Side-chain changes in a minibinder against a MobA-like NTP transferase domain-containing protein

The target is a MobA-like NTP transferase domain-containing protein.

Target sequence: MRLTGIVLAAGKSSRMGRDKLSIVMPDGRCLAAWTLEAALNSDLEKVICVVKPEDSLAWIPSIWLNAASYSRTPDPGTRLQIAVCTDYAYGMAMSLHCGILSAMAYRPEGVMIILADQPLLQAQDINRVAESLAANKLCDYAAATDGVGGKPPAAFREHMLGPLLSLSGDEGARKIMRNAKYAGTHVSLSDFSFWDADTETELERVLDYVNGIR

Starting binder: LKKIRFSPTDEQWEEIEALFSEIAEENGVDVWDVKEIFANFILDAPEAGRREVTQEEFEAFFERNKRF

This is the structural model for those sequences.
Amino acid sequence: MRLTGIVLAAGKSSRMGRDKLSIVMPDGRCLAAWTLEAALNSDLEKVICVVKPEDSLAWIPSIWLNAASYSRTPDPGTRLQIAVCTDYAYGMAMSLHCGILSAMAYRPEGVMIILADQPLLQAQDINRVAESLAANKLCDYAAATDGVGGKPPAAFREHMLGPLLSLSGDEGARKIMRNAKYAGTHVSLSDFSFWDADTETELERVLDYVNGIR
Amino acid sequence: LKKIRFSPTDEQWEEIEALFSEIAEENGVDVWDVKEIFANFILDAPEAGRREVTQEEFEAFFERNKRF
């Protein structure tokens, strides 16, 4: 199944008052670069990274930036596209719209929505969600879950692009996944796959996991 | 399309999809050729809620940007 990944990296600053995407991880790379790497190492056909206009992109390794496309014109030889969302401040839905509109250039069979602030998400997790959608042909979407309902990473069939574009304000794909009108299948992931770093306590949890295993 | 921020209702999206089909038929092209141009039209108007996004504006943009 030809899926285009949408990594949402145009979110607002964390409640800690700093850019959580640029937090330095134990390997010296930024937190969001770990998430982006999982998407790039997955079976996704294309990966669109949605960023703010003021993002310096310093959190993205330069080798990936040098190989990335910045054009809206399809580039079949390039895996990563950087998409700038100039209206991100109007709400989360605008960042999602930017990713979806950018994905339409590739005429995808579906899209995979990924949050950039989940550093412990792995390529195999993304692939499991994609495979679940491909296997469940009557489902509108396949989503990861920790047992409390569907959440990103979540894959949506092409006919779901309209419903996703109808989201507004701070609404996200989770609103679609809570709507009983749409049929979804779920893929269980470990709780740590969903961890972000929105607070100091959450960041400590992530770092403890990475460092405290060994 | 009415004067709105680009966040269409389900009804508005149905109207947009119908417009894609009409333009594709009139030009003898795949609906995806029209959808791609539409996506670029919306992306080129990053403050869509601050300026009008109308069918007439899209049709003018389409004529300037079609490659067929």

All structures and binding outcomes here are computed, not measured.

Once p.Thr9Asp + p.Trp32Gln is made, the binder is predicted to grip more loosely than the starting design, our incumbent. In the binder's second helix, Trp32 lies against target Met104, Arg107 and Glu158, while loop residue Thr9 only grazes target Ser166. The variant cannot be placed reliably. Losing the broad indole ring is a plausible cause, though the mutations are not separated.

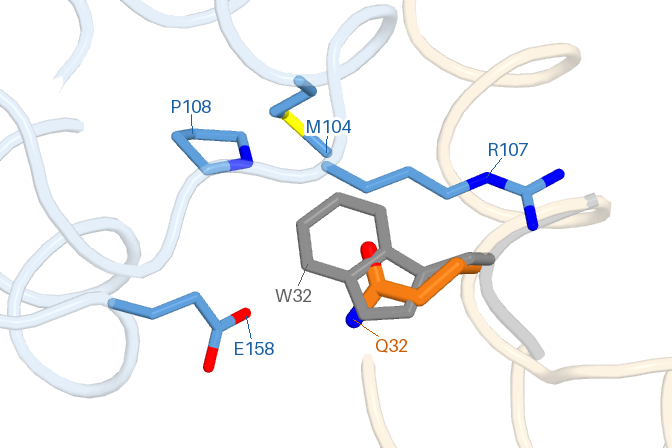
Binder p.Trp32Gln near target Met104, Arg107 and Glu158, with the old side chain gray, the new one orange and target residues blue. Each close-up shows one of several predicted models, with close polar atoms joined by dashes; a bond that most other predictions lack is treated as absent in the text.

With p.Ser7Lys + p.Ala39Trp, the complex is expected to form less readily. Binder Ser7 hydrogen-bonds to the backbone of target Leu167, and binder Ala39 nestles against target Leu101 and Met104. No dependable binding mode emerges. Tryptophan may overfill the alanine's space, but the lost hydrogen bond could also matter.

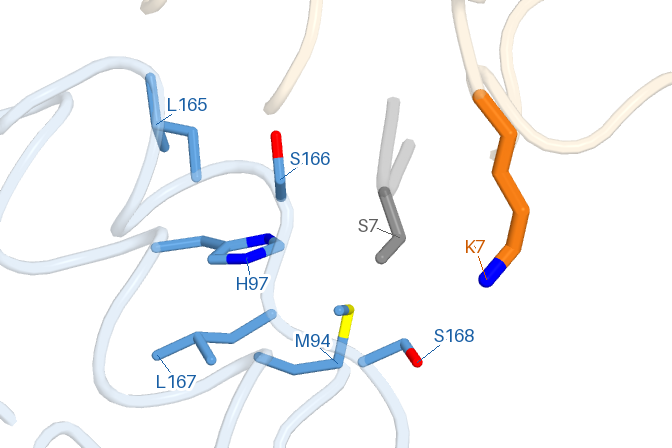
Binder p.Ser7Lys, overlaid on the earlier design's pose, near target Leu167 and Ser168.

Introduced into the incumbent, p.Arg5Val + p.Leu43Phe produces a predicted loss in binding. Binder position 5 makes no lasting contact either way. Leu43, in the binder's second helix, touches target Arg72, Cys98 and Leu101. Phenylalanine keeps those neighbours and adds target Ser102, but the backbone hydrogen bond to Arg72 disappears, so the larger ring may shift the helix.

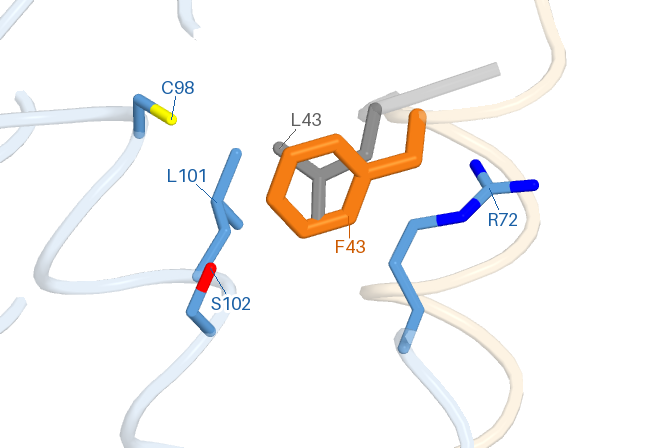
Binder p.Leu43Phe among target Arg72, Cys98, Leu101 and Ser102.

In silico, p.Lys35Leu + p.Asn40Gln should lower affinity. Binder Lys35 rests on target Met104 and forms a salt bridge with target Glu158, while binder Asn40 meets target Arg72. Leucine cannot supply that charge pair, a likely cost, although the variant's placement is too uncertain to confirm it.

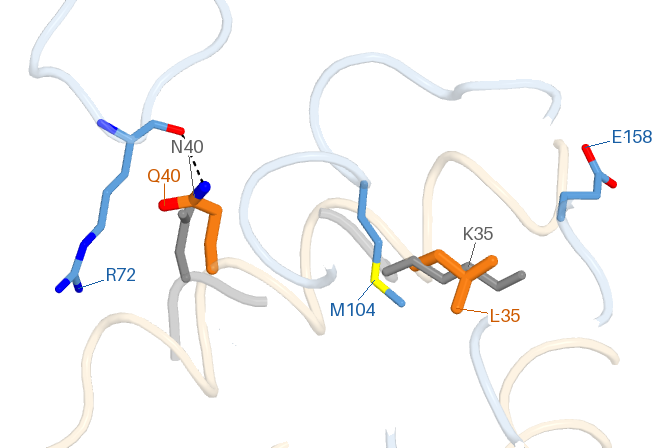
Binder p.Lys35Leu + p.Asn40Gln with target Arg72, Met104 and Glu158.

For p.Ala39Trp + p.Arg50Lys, the predicted outcome is a loss of affinity. Binder Arg50 merely brushes target Tyr90, and lysine preserves its charge. Both variants carrying Trp39 lack a reliable pose, which suggests crowding against target Leu101 and Met104 without isolating it.

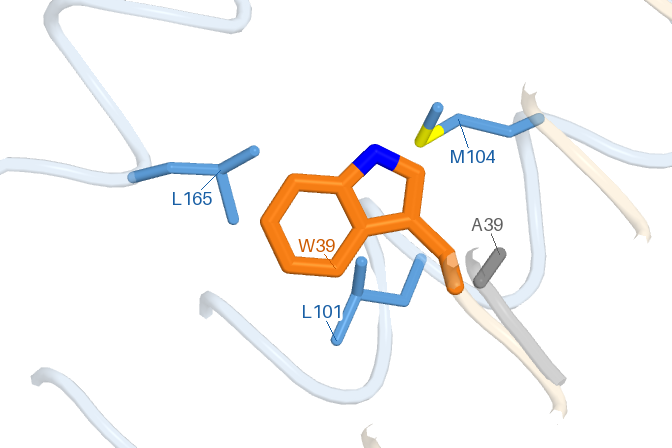
Binder p.Ala39Trp, overlaid on the earlier design's pose, near target Leu101, Met104 and Leu165.

Once p.Leu43Pro + p.Arg67Met is made, the modelled grip is far looser. Binder Arg67 hardly reaches target Thr73, so suspicion falls on position 43. Proline there would give up leucine's hydrophobic packing and, lacking an amide hydrogen, could disrupt the helix. There is no trustworthy pose to check this against.

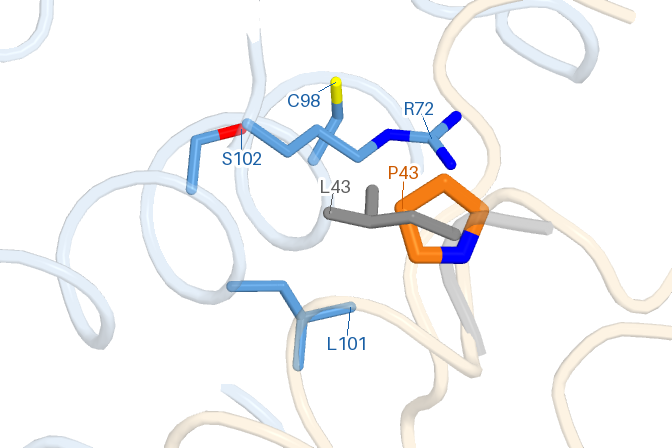
Binder p.Leu43Pro, overlaid on the earlier design's pose, near target Arg72, Cys98 and Leu101.

With p.Asp10Leu, the complex is predicted to form far more readily, and this variant becomes the incumbent. Asp10, in the binder's first helix, hydrogen-bonds to target Ser166, whereas leucine lies against both Ser166 and Pro163. Binder Phe6 also gains contact with target Leu165. Covering the nonpolar proline ring appears to be worth more than the short aspartate's hydrogen bond.

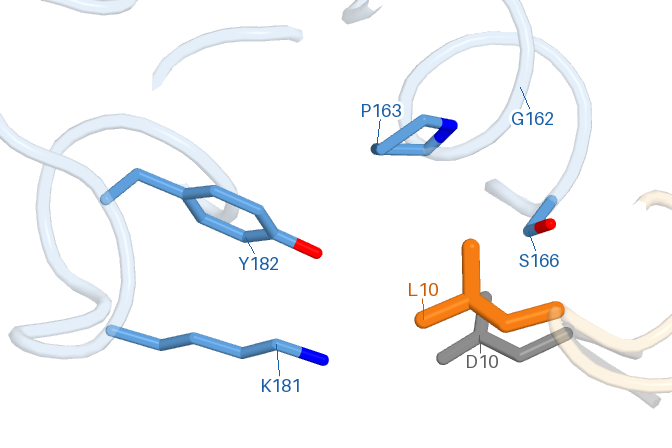
Binder p.Asp10Leu beside target Pro163 and Ser166.

Introduced into this new incumbent, p.Phe6Asp produces a large computed loss in binding. The binder's loop phenylalanine leans on target Leu165, while aspartate finds no stable partner. A small, charged group is presumably a poor substitute beside a hydrophobic side chain.

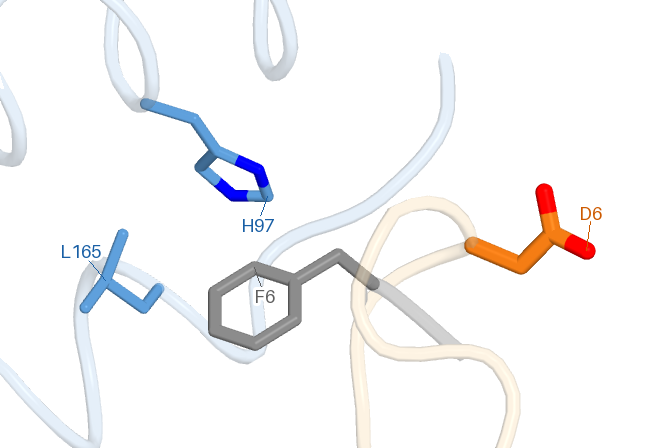
Binder p.Phe6Asp with target His97 and Leu165.

In silico, p.Ser7Pro + p.Glu36Pro should raise affinity, and both mutations are carried forward. Binder position 7 trades its hydrogen bond to target Leu167 for packing against target Met94 and His97. Binder position 36 gives up a salt bridge to target Arg107, keeps target Ala105 and adds Met104. Both swap polar interactions for compact nonpolar contact, and either could account for the gain.

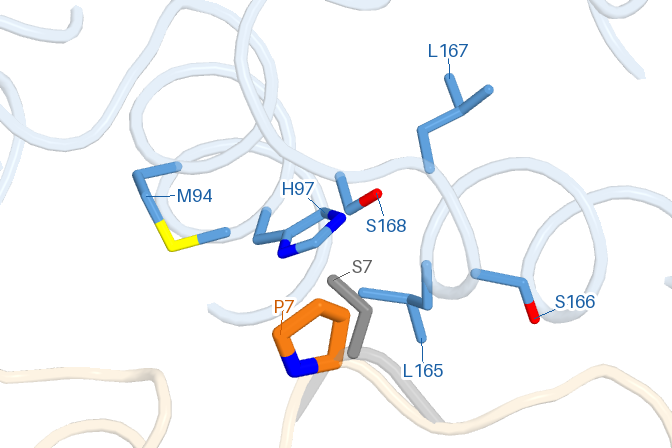
Binder p.Ser7Pro near target Met94, His97 and Leu167.

For p.Phe6Tyr + p.Asp44Phe, the prediction is a loss of affinity. Binder Phe6 now touches target Leu101 and Leu165, but tyrosine contacts target His97 instead, perhaps because its hydroxyl suits the leucines poorly. Binder position 44 exchanges a salt bridge with target Arg72 for simple packing. Either change may contribute.

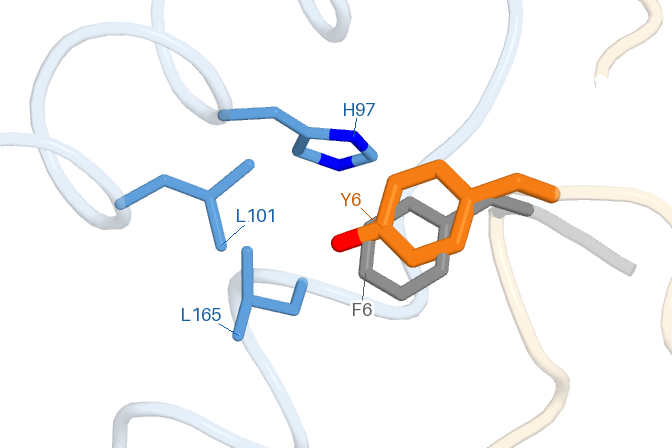
Binder p.Phe6Tyr with target His97, Leu101 and Leu165.

Once p.Pro8Phe + p.Trp32His is made, the binder is expected to hold the target far more loosely. Binder position 8 loses its backbone hydrogen bond to target Ser166 and touches target Leu165 instead. Binder Trp32 spans target Met104, Arg107, Pro108 and Glu158, whereas histidine keeps only Arg107, adding a backbone hydrogen bond. Both reduced coverage and an altered loop are plausible costs.

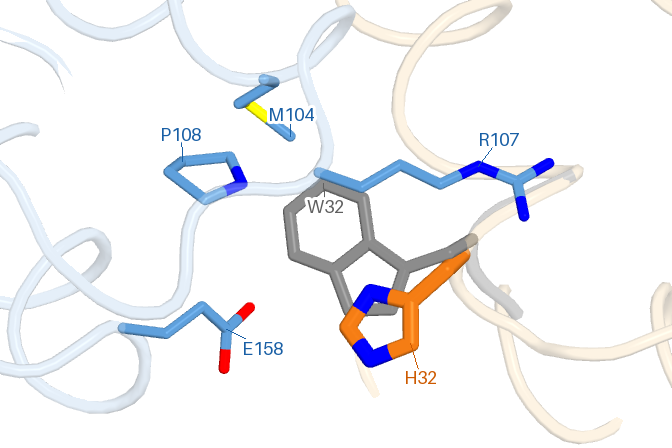
Binder p.Trp32His beside target Met104, Arg107, Pro108 and Glu158.

With p.Pro7Asn + p.Trp13Ser, the modelled complex forms far less readily. Binder Asn7 retains the proline's contacts. Trp13, in the binder's first helix, covers target Gly162 and Leu165, while serine reaches only Gly162, hydrogen-bonding to its backbone. Binder Phe6 and Pro8 also lose contacts, so the tryptophan may support this whole patch, though it is not tested alone.

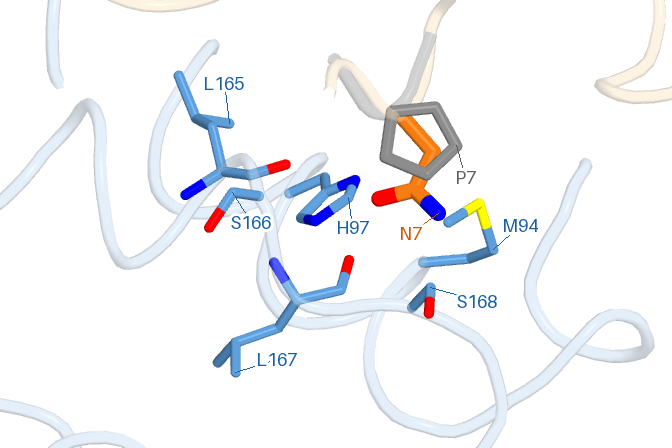
Binder p.Pro7Asn near target Met94, His97 and Ser168.

Introduced into the incumbent, p.Asp44Ser produces essentially no change in predicted binding and is not kept. The salt bridge to target Arg72 dwindles to a glancing contact. That charge pair seems dispensable, possibly because water competes well for both partners.

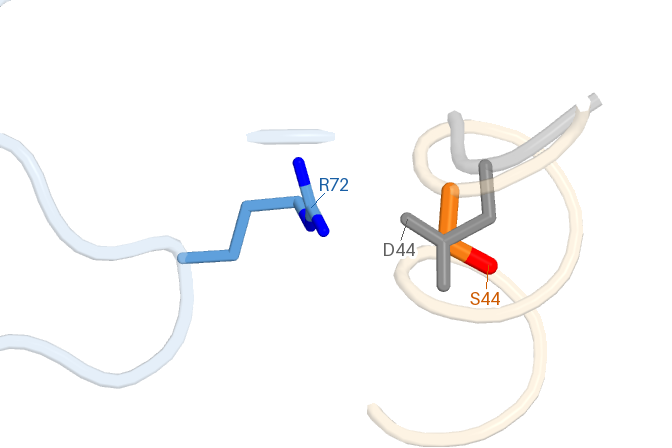
Binder p.Asp44Ser beside target Arg72.

In silico, p.Lys35Glu should lower affinity sharply. The binder side chain still touches target Met104, but its salt bridge to target Glu158 becomes a close approach of negative charges. Binder Trp32 and Pro36 also lose some packing, suggesting that repulsion loosens the neighbouring stretch of the interface.

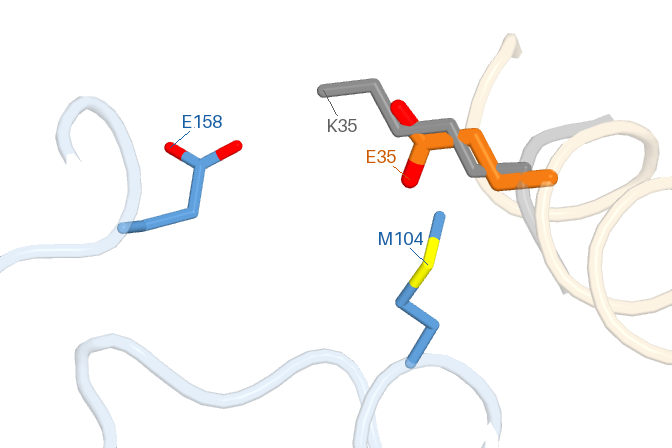
Binder p.Lys35Glu with target Met104 and Glu158.

For p.Leu10Glu + p.Pro46Met, the predicted outcome is a gain of affinity, and both join the incumbent. Binder Glu10 keeps the contact with target Pro163 and the backbone hydrogen bond to Ser166, adding a salt bridge to target Lys181 and a hydrogen bond to Tyr182. Being longer than the original aspartate, it can apparently both pack and reach polar partners. Binder Met46 meets target Asp87, where proline had no consistent contact. Elsewhere, binder Glu47 pairs with target Arg72, and binder Leu43 leaves target Cys98. Neither mutation can take sole credit.

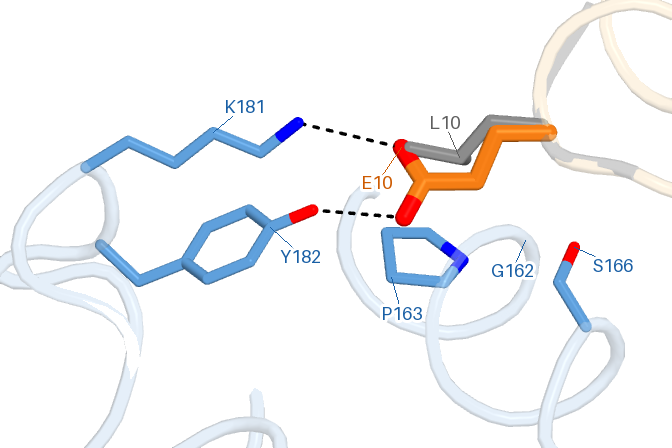
Binder p.Leu10Glu among target Pro163, Ser166, Lys181 and Tyr182.

Once p.Phe6Val is made, the predicted grip is looser than the incumbent's. Neither residue touches the target consistently in this background, so direct contacts do not explain the result. The effect may run through loop shape, since binder Pro7 leaves target Ser168 and binder Pro8 loses its hydrogen bond to target Ser166.

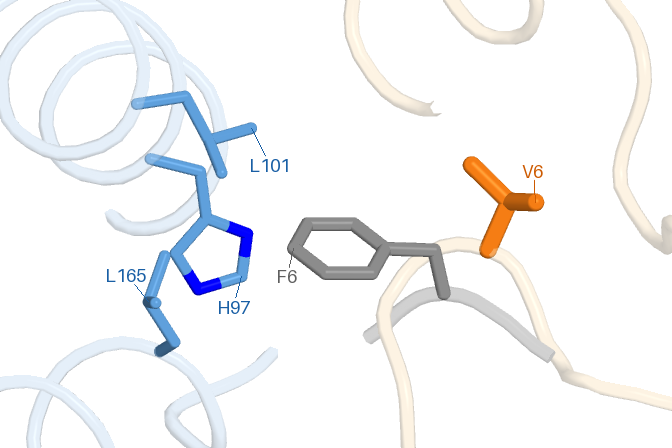
Binder p.Phe6Val with target His97, Leu101 and Leu165.

With p.Asp33Glu + p.Arg51Ser, the complex is expected to form about as readily, and the incumbent stays. Either acid at binder position 33 forms a salt bridge with target Arg107. Serine gives up binder Arg51's loop contact with target Tyr90, which appears to contribute little.

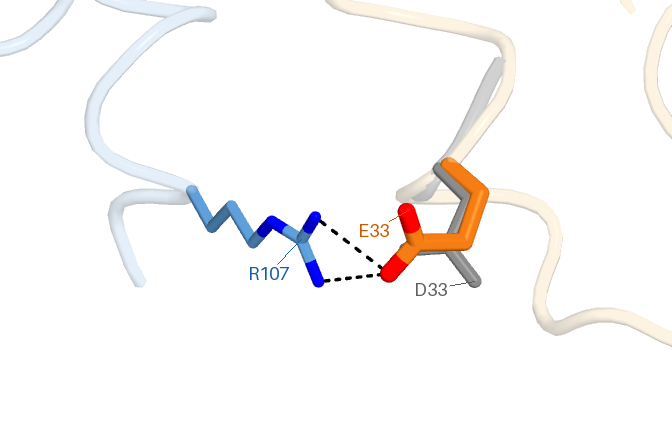
Binder p.Asp33Glu beside target Arg107.

The best design overall carries p.Ser7Pro + p.Asp10Glu + p.Glu36Pro + p.Pro46Met relative to the start. It is predicted to bind far better, and its interface is modelled with confidence.

Final binder: LKKIRFPPTEEQWEEIEALFSEIAEENGVDVWDVKPIFANFILDAMEAGRREVTQEEFEAFFERNKRF

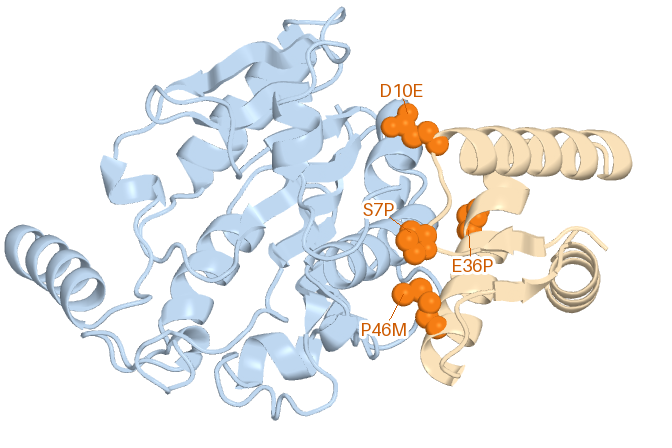
The whole final complex, with the target pale blue, the binder pale orange and side chains that differ from the start as orange spheres.

In the binder's early loop and first helix, the predictions favor Pro7 against target Met94 and His97, Pro8 with its backbone bonded to target Ser166, and a large aromatic at 13 over target Gly162 and Leu165. Binder position 10 needs enough length to reach target Pro163. Leucine does so, and glutamate also engages target Lys181 and Tyr182. Phenylalanine remains the preferred residue at binder position 6, even without a persistent contact.

Along the binder's second helix, they favor Trp32 across target Met104, Arg107 and Pro108, an acid at 33 for target Arg107, and a positive charge at 35 for target Glu158. Compact Pro36 and Ala39, followed by aliphatic Ile42 and Leu43, cover the target helix bearing Leu101 and Met104, and binder Met46 reaches target Asp87. Binder positions 44 and 51 appear to tolerate serine. The clearest things to avoid are acids at binder positions 6 and 35. On the less direct evidence of paired mutations, the predictions also disfavor shrinking either interface tryptophan, adding bulk at 39, and putting proline or phenylalanine at 43.